The starting design was a nanobody modelled against thioredoxin, lying across a target tryptophan and a neighboring, largely acidic stretch of loop and helix.

Target sequence: MVSLTMFEHKDLSVKIQEAGNKLVVIDFYAVWCGPCKQIAPKIEELELQYTNVVFLKVDIDENEEIAADYDISAMPTFVFIKNGNKLDSFTGANITKLQSTVDKYL

Starting nanobody: QLQLVESGGGLVQAGGSLRLSCTASGRTRSMGWFRQGPGKEREFVALIFVKRGSIYYADSVKGRFTISRDNAKNTLYLQMNSLKSEDTAVYYCAAQDANLPPKDGDFYWGKGTRVTVSS

Predicted starting complex, target first:
Amino acid sequence: MVSLTMFEHKDLSVKIQEAGNKLVVIDFYAVWCGPCKQIAPKIEELELQYTNVVFLKVDIDENEEIAADYDISAMPTFVFIKNGNKLDSFTGANITKLQSTVDKYL
Amino acid sequence: QLQLVESGGGLVQAGGSLRLSCTASGRTRSMGWFRQGPGKEREFVALIFVKRGSIYYADSVKGRFTISRDNAKNTLYLQMNSLKSEDTAVYYCAAQDANLPPKDGDFYWGKGTRVTVSS
Repeated sequence: MVSLTMFEHKDLSVKIQEAGNKLVVIDFYAVWCGPCKQIAPKIEELELQYTNVVFLKVDIDENEEIAADYDISAMPTFVFIKNGNKLDSFTGANITKLQSTVDKYL
Repeated sequence: QLQLVESGGGLVQAGGSLRLSCTASGRTRSMGWFRQGPGKEREFVALIFVKRGSIYYADSVKGRFTISRDNAKNTLYLQMNSLKSEDTAVYYCAAQDANLPPKDGDFYWGKGTRVTVSS
């Protein structure tokens, strides 16, 4: 999992472009977000299971502009991207929904 | 040192409303509210970023609480509606200093204001 800290907007764009045609899952989180901390180990397990999916983390405190551009209003928020296009998003620490959504867009 | 002064806490009946205020002594990058209920860890309630106006809520208060800010007075508000007994807590104003780089959620904290919701 690649963690973005103090990224400029172009750094996220580069990571998405480097993913090619792979599904990209972005986890928007904050260190002060209880549900974010609870789901984090489960996301790590999911990442090991889906080696053909690119998982990114974006700390909304350190990436205020990116979070604003994605209209993030709750944490965690997961955004799904493929070939540079946003496919879906949802909020909430729901690992079952995260996995099913990954399966949907592979 | 950024200083934060809360007010507006008190006793209110379930289903009622209360409005909290917090004034900051200096420029802030973000301002928000956390709370600590009896026997519980401190938990996030709501936060607003000053520059873009981005607002975040905990799921437990979304739709019931509204955070807002008066730029001219450097004052943060929390309008709490449809209060439940589980909202009983000490509510802490929190803020990040505008003159410091972002860090892992480093906040300055007020002393807190007590909210008690009776049934």

Numbering is sequential along each chain, rather than by an antibody scheme. Binder residues F34, F44, L47 and F107 gathered around target W32, while binder Y56 lay against target I60, I72, S73 and M75. In CDR2, F49 rested on target I60, D61 and E64, and R52 formed a salt bridge with target E65. In CDR3, D104 sat near the like charges of target D59 and E62. All structures and effects on binding described here were computed, not measured.

The binder substitution I55H, in CDR2, was computed to be unfavorable. Isoleucine had only grazed target S73, yet the mutant could not be placed reliably on the target. So small a contact did not explain the result.

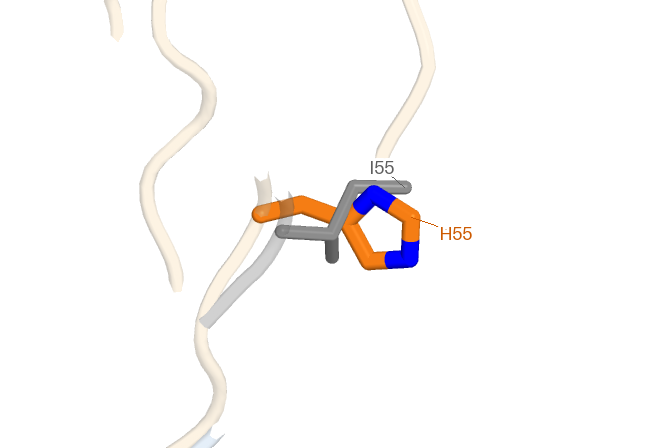
Binder substitution I55H, with the old side chain gray and the new one orange; target residues, blue in close-ups, are too distant to appear here. Dashes in these pictures mark polar contacts in a single prediction; the text counts only contacts that most of the models share.

With F49H, predicted binding was stronger. Histidine kept the packing against target I60 and E64 and made a hydrogen bond to target D61, although binder R29 lost its bond to the D61 backbone. A polar ring may have suited these acidic surroundings. This mutant became the parent sequence.

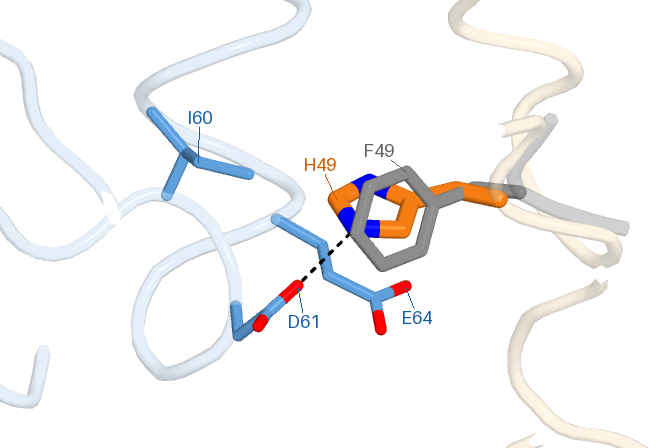
F49H with target I60, D61 and E64.

K103S, in CDR3, left predicted binding essentially unchanged and was not kept. Lysine had made no persistent contact and serine only brushed target E62, so little changed at the interface.

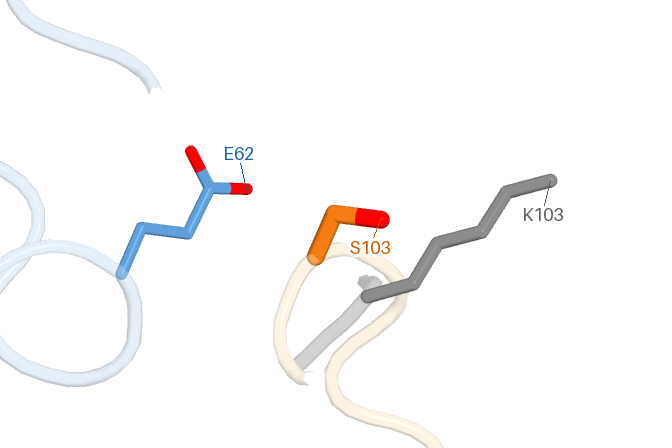
K103S with target E62.

L47P was computed to be strongly unfavorable. Leucine, on the strand leading into CDR2, had packed against target W32, and the mutant had no dependable binding pose. Proline probably both gave up that packing and distorted the strand.

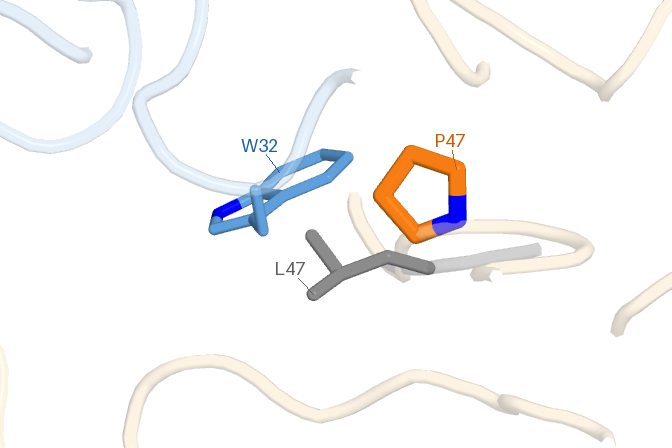
L47P, overlaid on the parent's pose, with target W32.

S54N, in CDR2, strengthened predicted binding and entered the parent sequence. Serine had scarcely reached target A68, whereas asparagine formed a hydrogen bond to the backbone of target E64. The longer amide side chain apparently spanned a gap that serine could not.

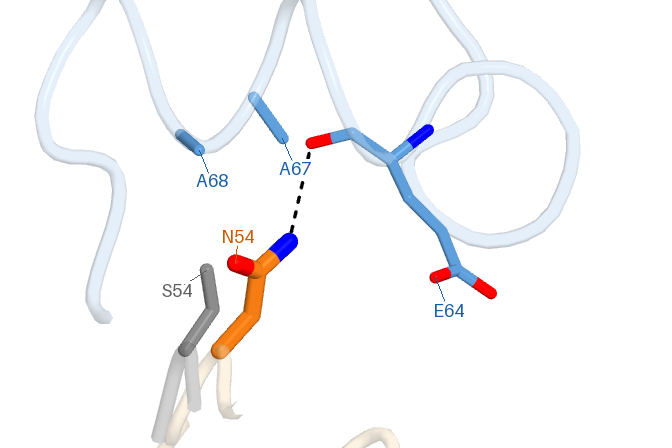
S54N with target E64, A67 and A68.

For Q96Y, at the base of CDR3, predicted binding was weaker. Glutamine's hydrogen bond to target D61 gave way to simple packing, and binder P102 lost its contact with D61. A bulky ring was probably a poorer partner for the carboxylate than the amide had been.

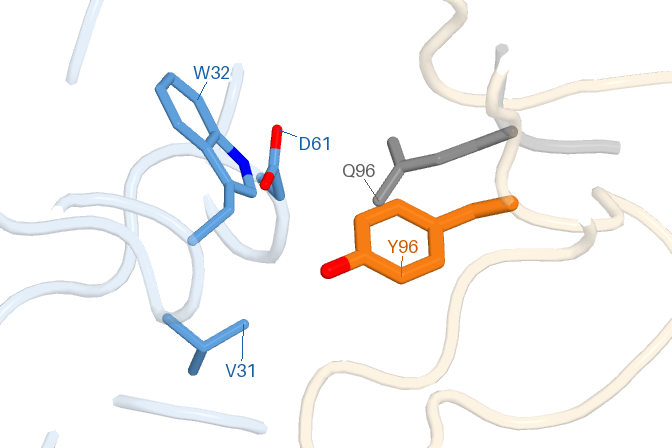
Q96Y with target V31, W32 and D61.

G105K, also in CDR3, was computed to be favorable. Glycine had only skimmed target V31 and W32. Lysine packed against target V31, D61 and E62 and formed salt bridges with D59 and E62, plausibly offsetting their repulsion of binder D104. Nearby, binder K103 gained contact with target E62, while binder P102 left D61. The parent sequence now carried F49H, S54N and G105K.

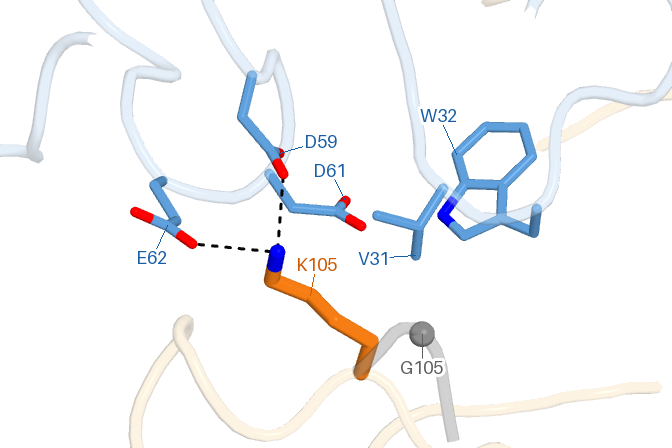
G105K with target V31, W32, D59, D61 and E62.

L100R was computed to be neutral and was not carried forward. Neither side chain at this CDR3 position engaged the target steadily, and binder K103 lost its packing on target E62 at no evident cost. Extra positive charge seemed of little use without a partner in reach.

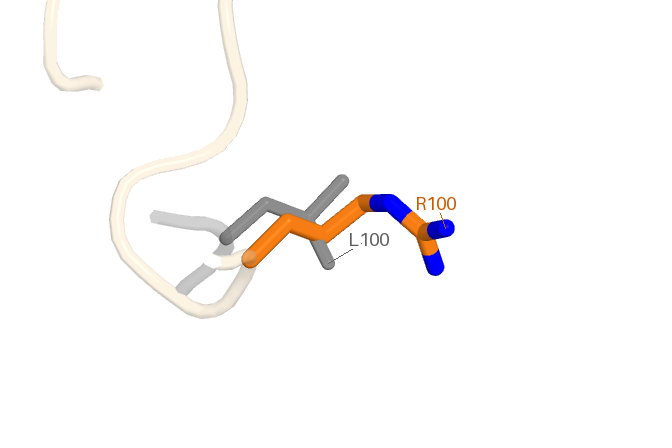
L100R, with no target residue near enough to be drawn.

R29S, in CDR1, weakened predicted binding. In the parent sequence arginine had made only glancing contact with target E64, and serine made no lasting contact. Binder K103 again left target E62, but that had been tolerated before. Arginine may have supplied longer-range attraction to the acidic surface.

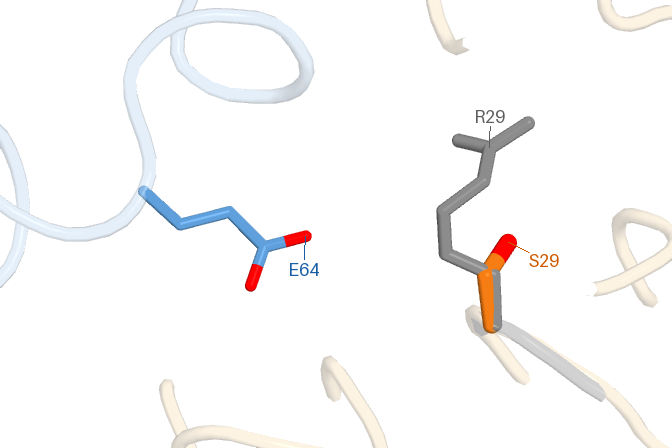
R29S with target E64.

After F107L, near the end of CDR3, predicted binding was much weaker. Phenylalanine had packed against target W32, which leucine hardly reached. Binder P102 and K103 also lost their packing on target E62, and binder K105 its packing on target D61, suggesting that the ring both covered the tryptophan and positioned the loop.

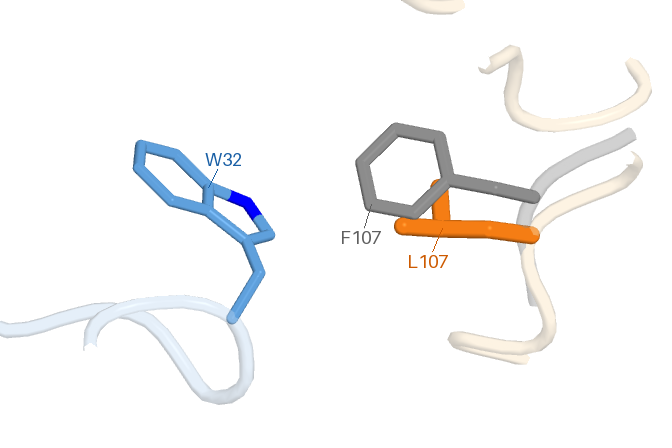
F107L with target W32.

The CDR3 substitution P102G was computed to be unfavorable. Proline's packing on target E62 dwindled to a faint touch, and binder K103 and K105 stopped packing against target E62 and D61, respectively. Exchanging rigid proline for flexible glycine may have loosened the loop.

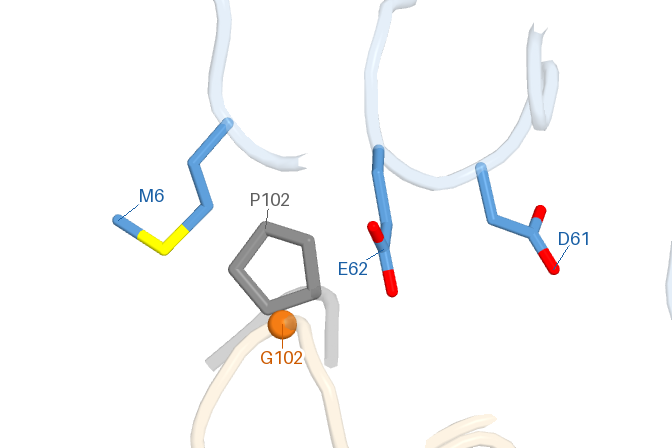
P102G with target M6, D61 and E62.

The reversion H49F made no appreciable difference to predicted binding, so the parent sequence retained histidine. Phenylalanine packed against target I60, D61 and E64 without the hydrogen bond, and binder P102 and K103 came away from target E62. Histidine's earlier advantage thus appeared to depend on context, perhaps mattering less once binder N54 and K105 also held this acidic stretch.

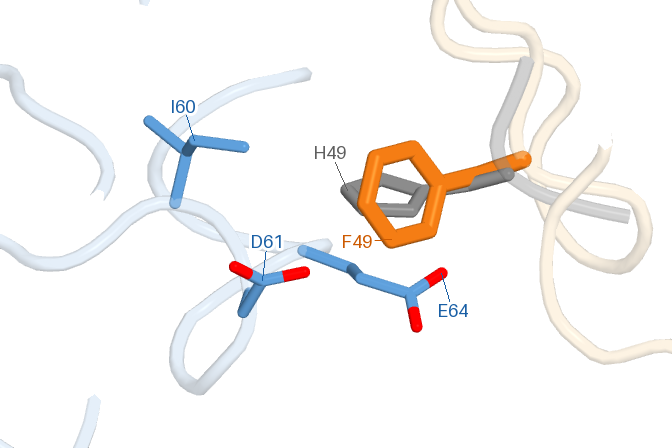
H49F with target I60, D61 and E64.

H49K gave weaker predicted binding. Lysine formed salt bridges with target D61 and E64 but lost the packing on target I60, and binder P102 left target E62. Histidine and phenylalanine had both covered I60, so a ring that fitted there was probably worth more than complementary charge.

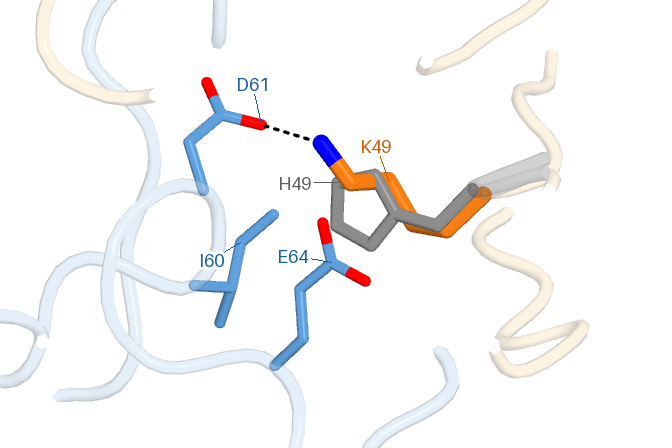
H49K with target I60, D61 and E64.

Y56Q, at the far edge of CDR2, was computed to be highly unfavorable. Tyrosine had covered the mostly nonpolar patch of target I60, I72, S73 and M75, and no reliable pose emerged for the mutant. A smaller, polar side chain presumably could not replace that broad surface.

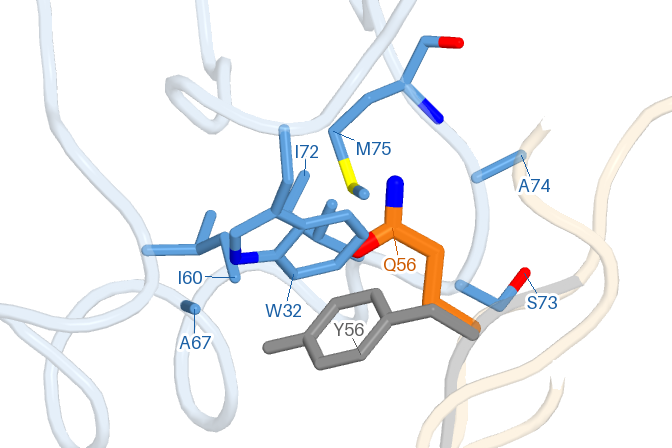
Y56Q, overlaid on the parent's pose, with target residues including I60, I72, S73 and M75.

With L47V, predicted binding was far weaker. Valine still packed against target W32, as leucine had, so the contacts alone did not account for the loss. Its shorter, beta-branched shape may have fitted the tryptophan less closely.

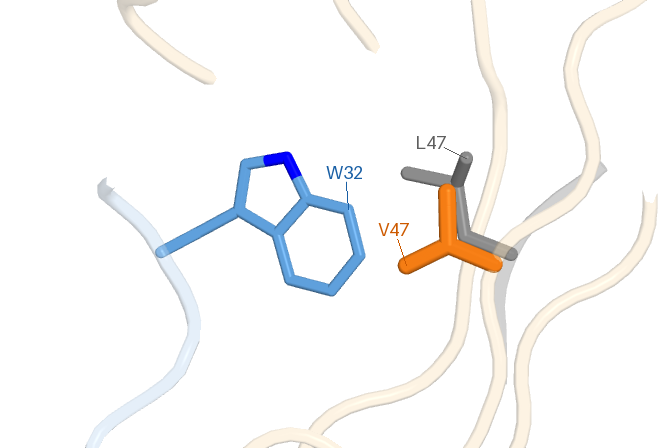
L47V with target W32.

Y56R greatly weakened predicted binding. Where tyrosine had rested on target I60, I72, S73 and M75, the arginine mutant could not be positioned with confidence. Arginine had ample length, but its charge was probably costly to bury against isoleucine and methionine.

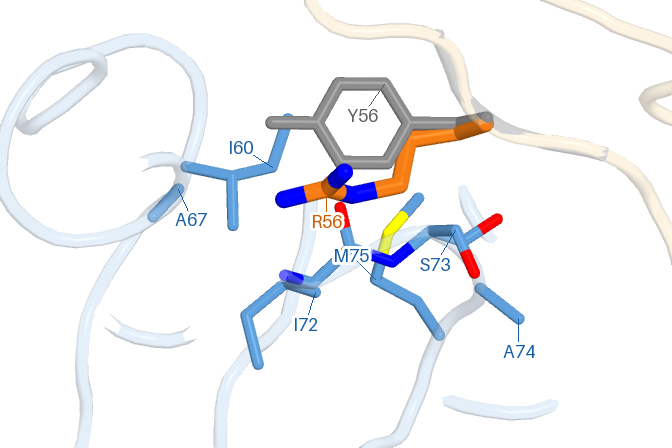
Y56R, overlaid on the parent's pose, with target residues including I60, I72, S73 and M75.

The substitution L47W was computed to be very unfavorable. Tryptophan kept contact with target W32 and added a hydrogen bond to target D61, while binder K105 lost its packing on D61. The large ring may have crowded the site. Together with proline and valine, it suggested that this position depended on leucine's particular size and shape.

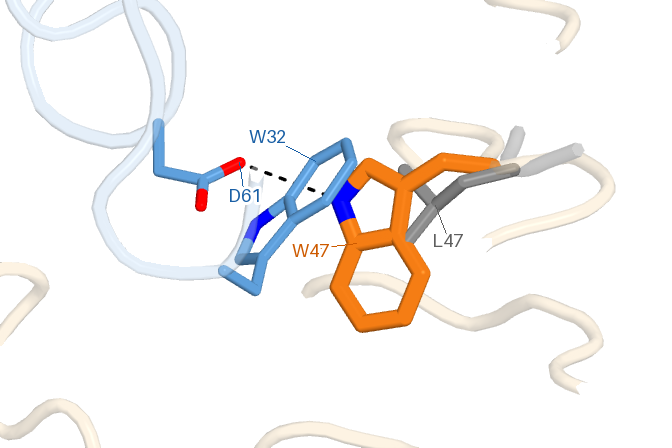
L47W with target W32 and D61.

For Y56M, predicted binding was much weaker. The mutant yielded no trustworthy pose to compare with tyrosine's packing on target I60, I72, S73 and M75. Since nonpolar methionine fared poorly, as glutamine and arginine had, the patch seemed to call for a flat aromatic ring, although no other ring was tried.

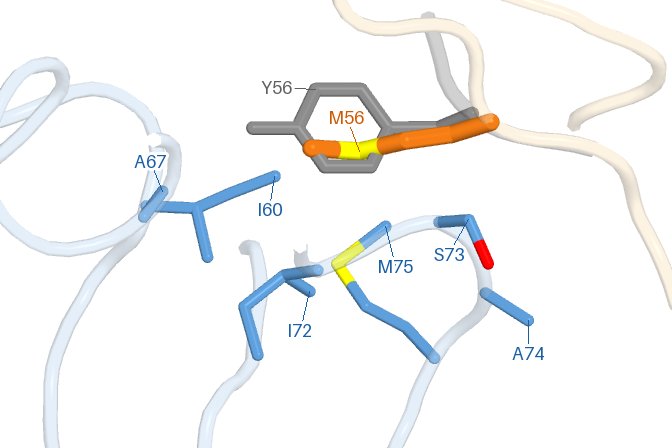
Y56M with target residues including I60, I72, S73 and M75.

The best design overall combined F49H, S54N and G105K. Its predicted binding was much stronger than that of the starting nanobody, and its interface was modelled with confidence. Beyond the contacts already described, binder Y57 made a backbone-to-backbone hydrogen bond with target S73, which also formed a hydrogen bond with binder K62.

Final nanobody: QLQLVESGGGLVQAGGSLRLSCTASGRTRSMGWFRQGPGKEREFVALIHVKRGNIYYADSVKGRFTISRDNAKNTLYLQMNSLKSEDTAVYYCAAQDANLPPKDKDFYWGKGTRVTVSS

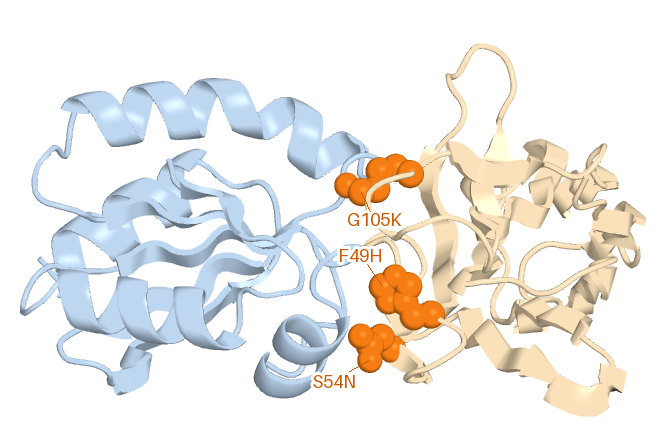
The whole final complex, with the target pale blue, the binder pale orange and the side chains that differ from the start as orange spheres.

Against this thioredoxin, the predictions favored a binder that fitted closely around the nonpolar features. Target W32 was best served by leucine at binder position 47 and phenylalanine at 107, alongside binder F34 and F44, which were never varied. The patch of target I60, I72, S73 and M75 favored tyrosine at binder position 56. Every replacement tried at 47, 56 or 107 carried a large predicted penalty.

Along the acidic stretch from target D59 to E64, the predictions favored well-placed polar side chains on the binder: lysine at 105 for salt bridges, asparagine at 54 and glutamine at 96 for hydrogen bonds. Position 49 favored a ring, with histidine and phenylalanine about equal in the final background. Binder R29, I55 and P102 were best left in place. The predictions argued against trading packing for charge, crowding a polar contact with a bulky ring, or making CDR3 more flexible at 102, and showed no gain from adding a charge that did not reach the target.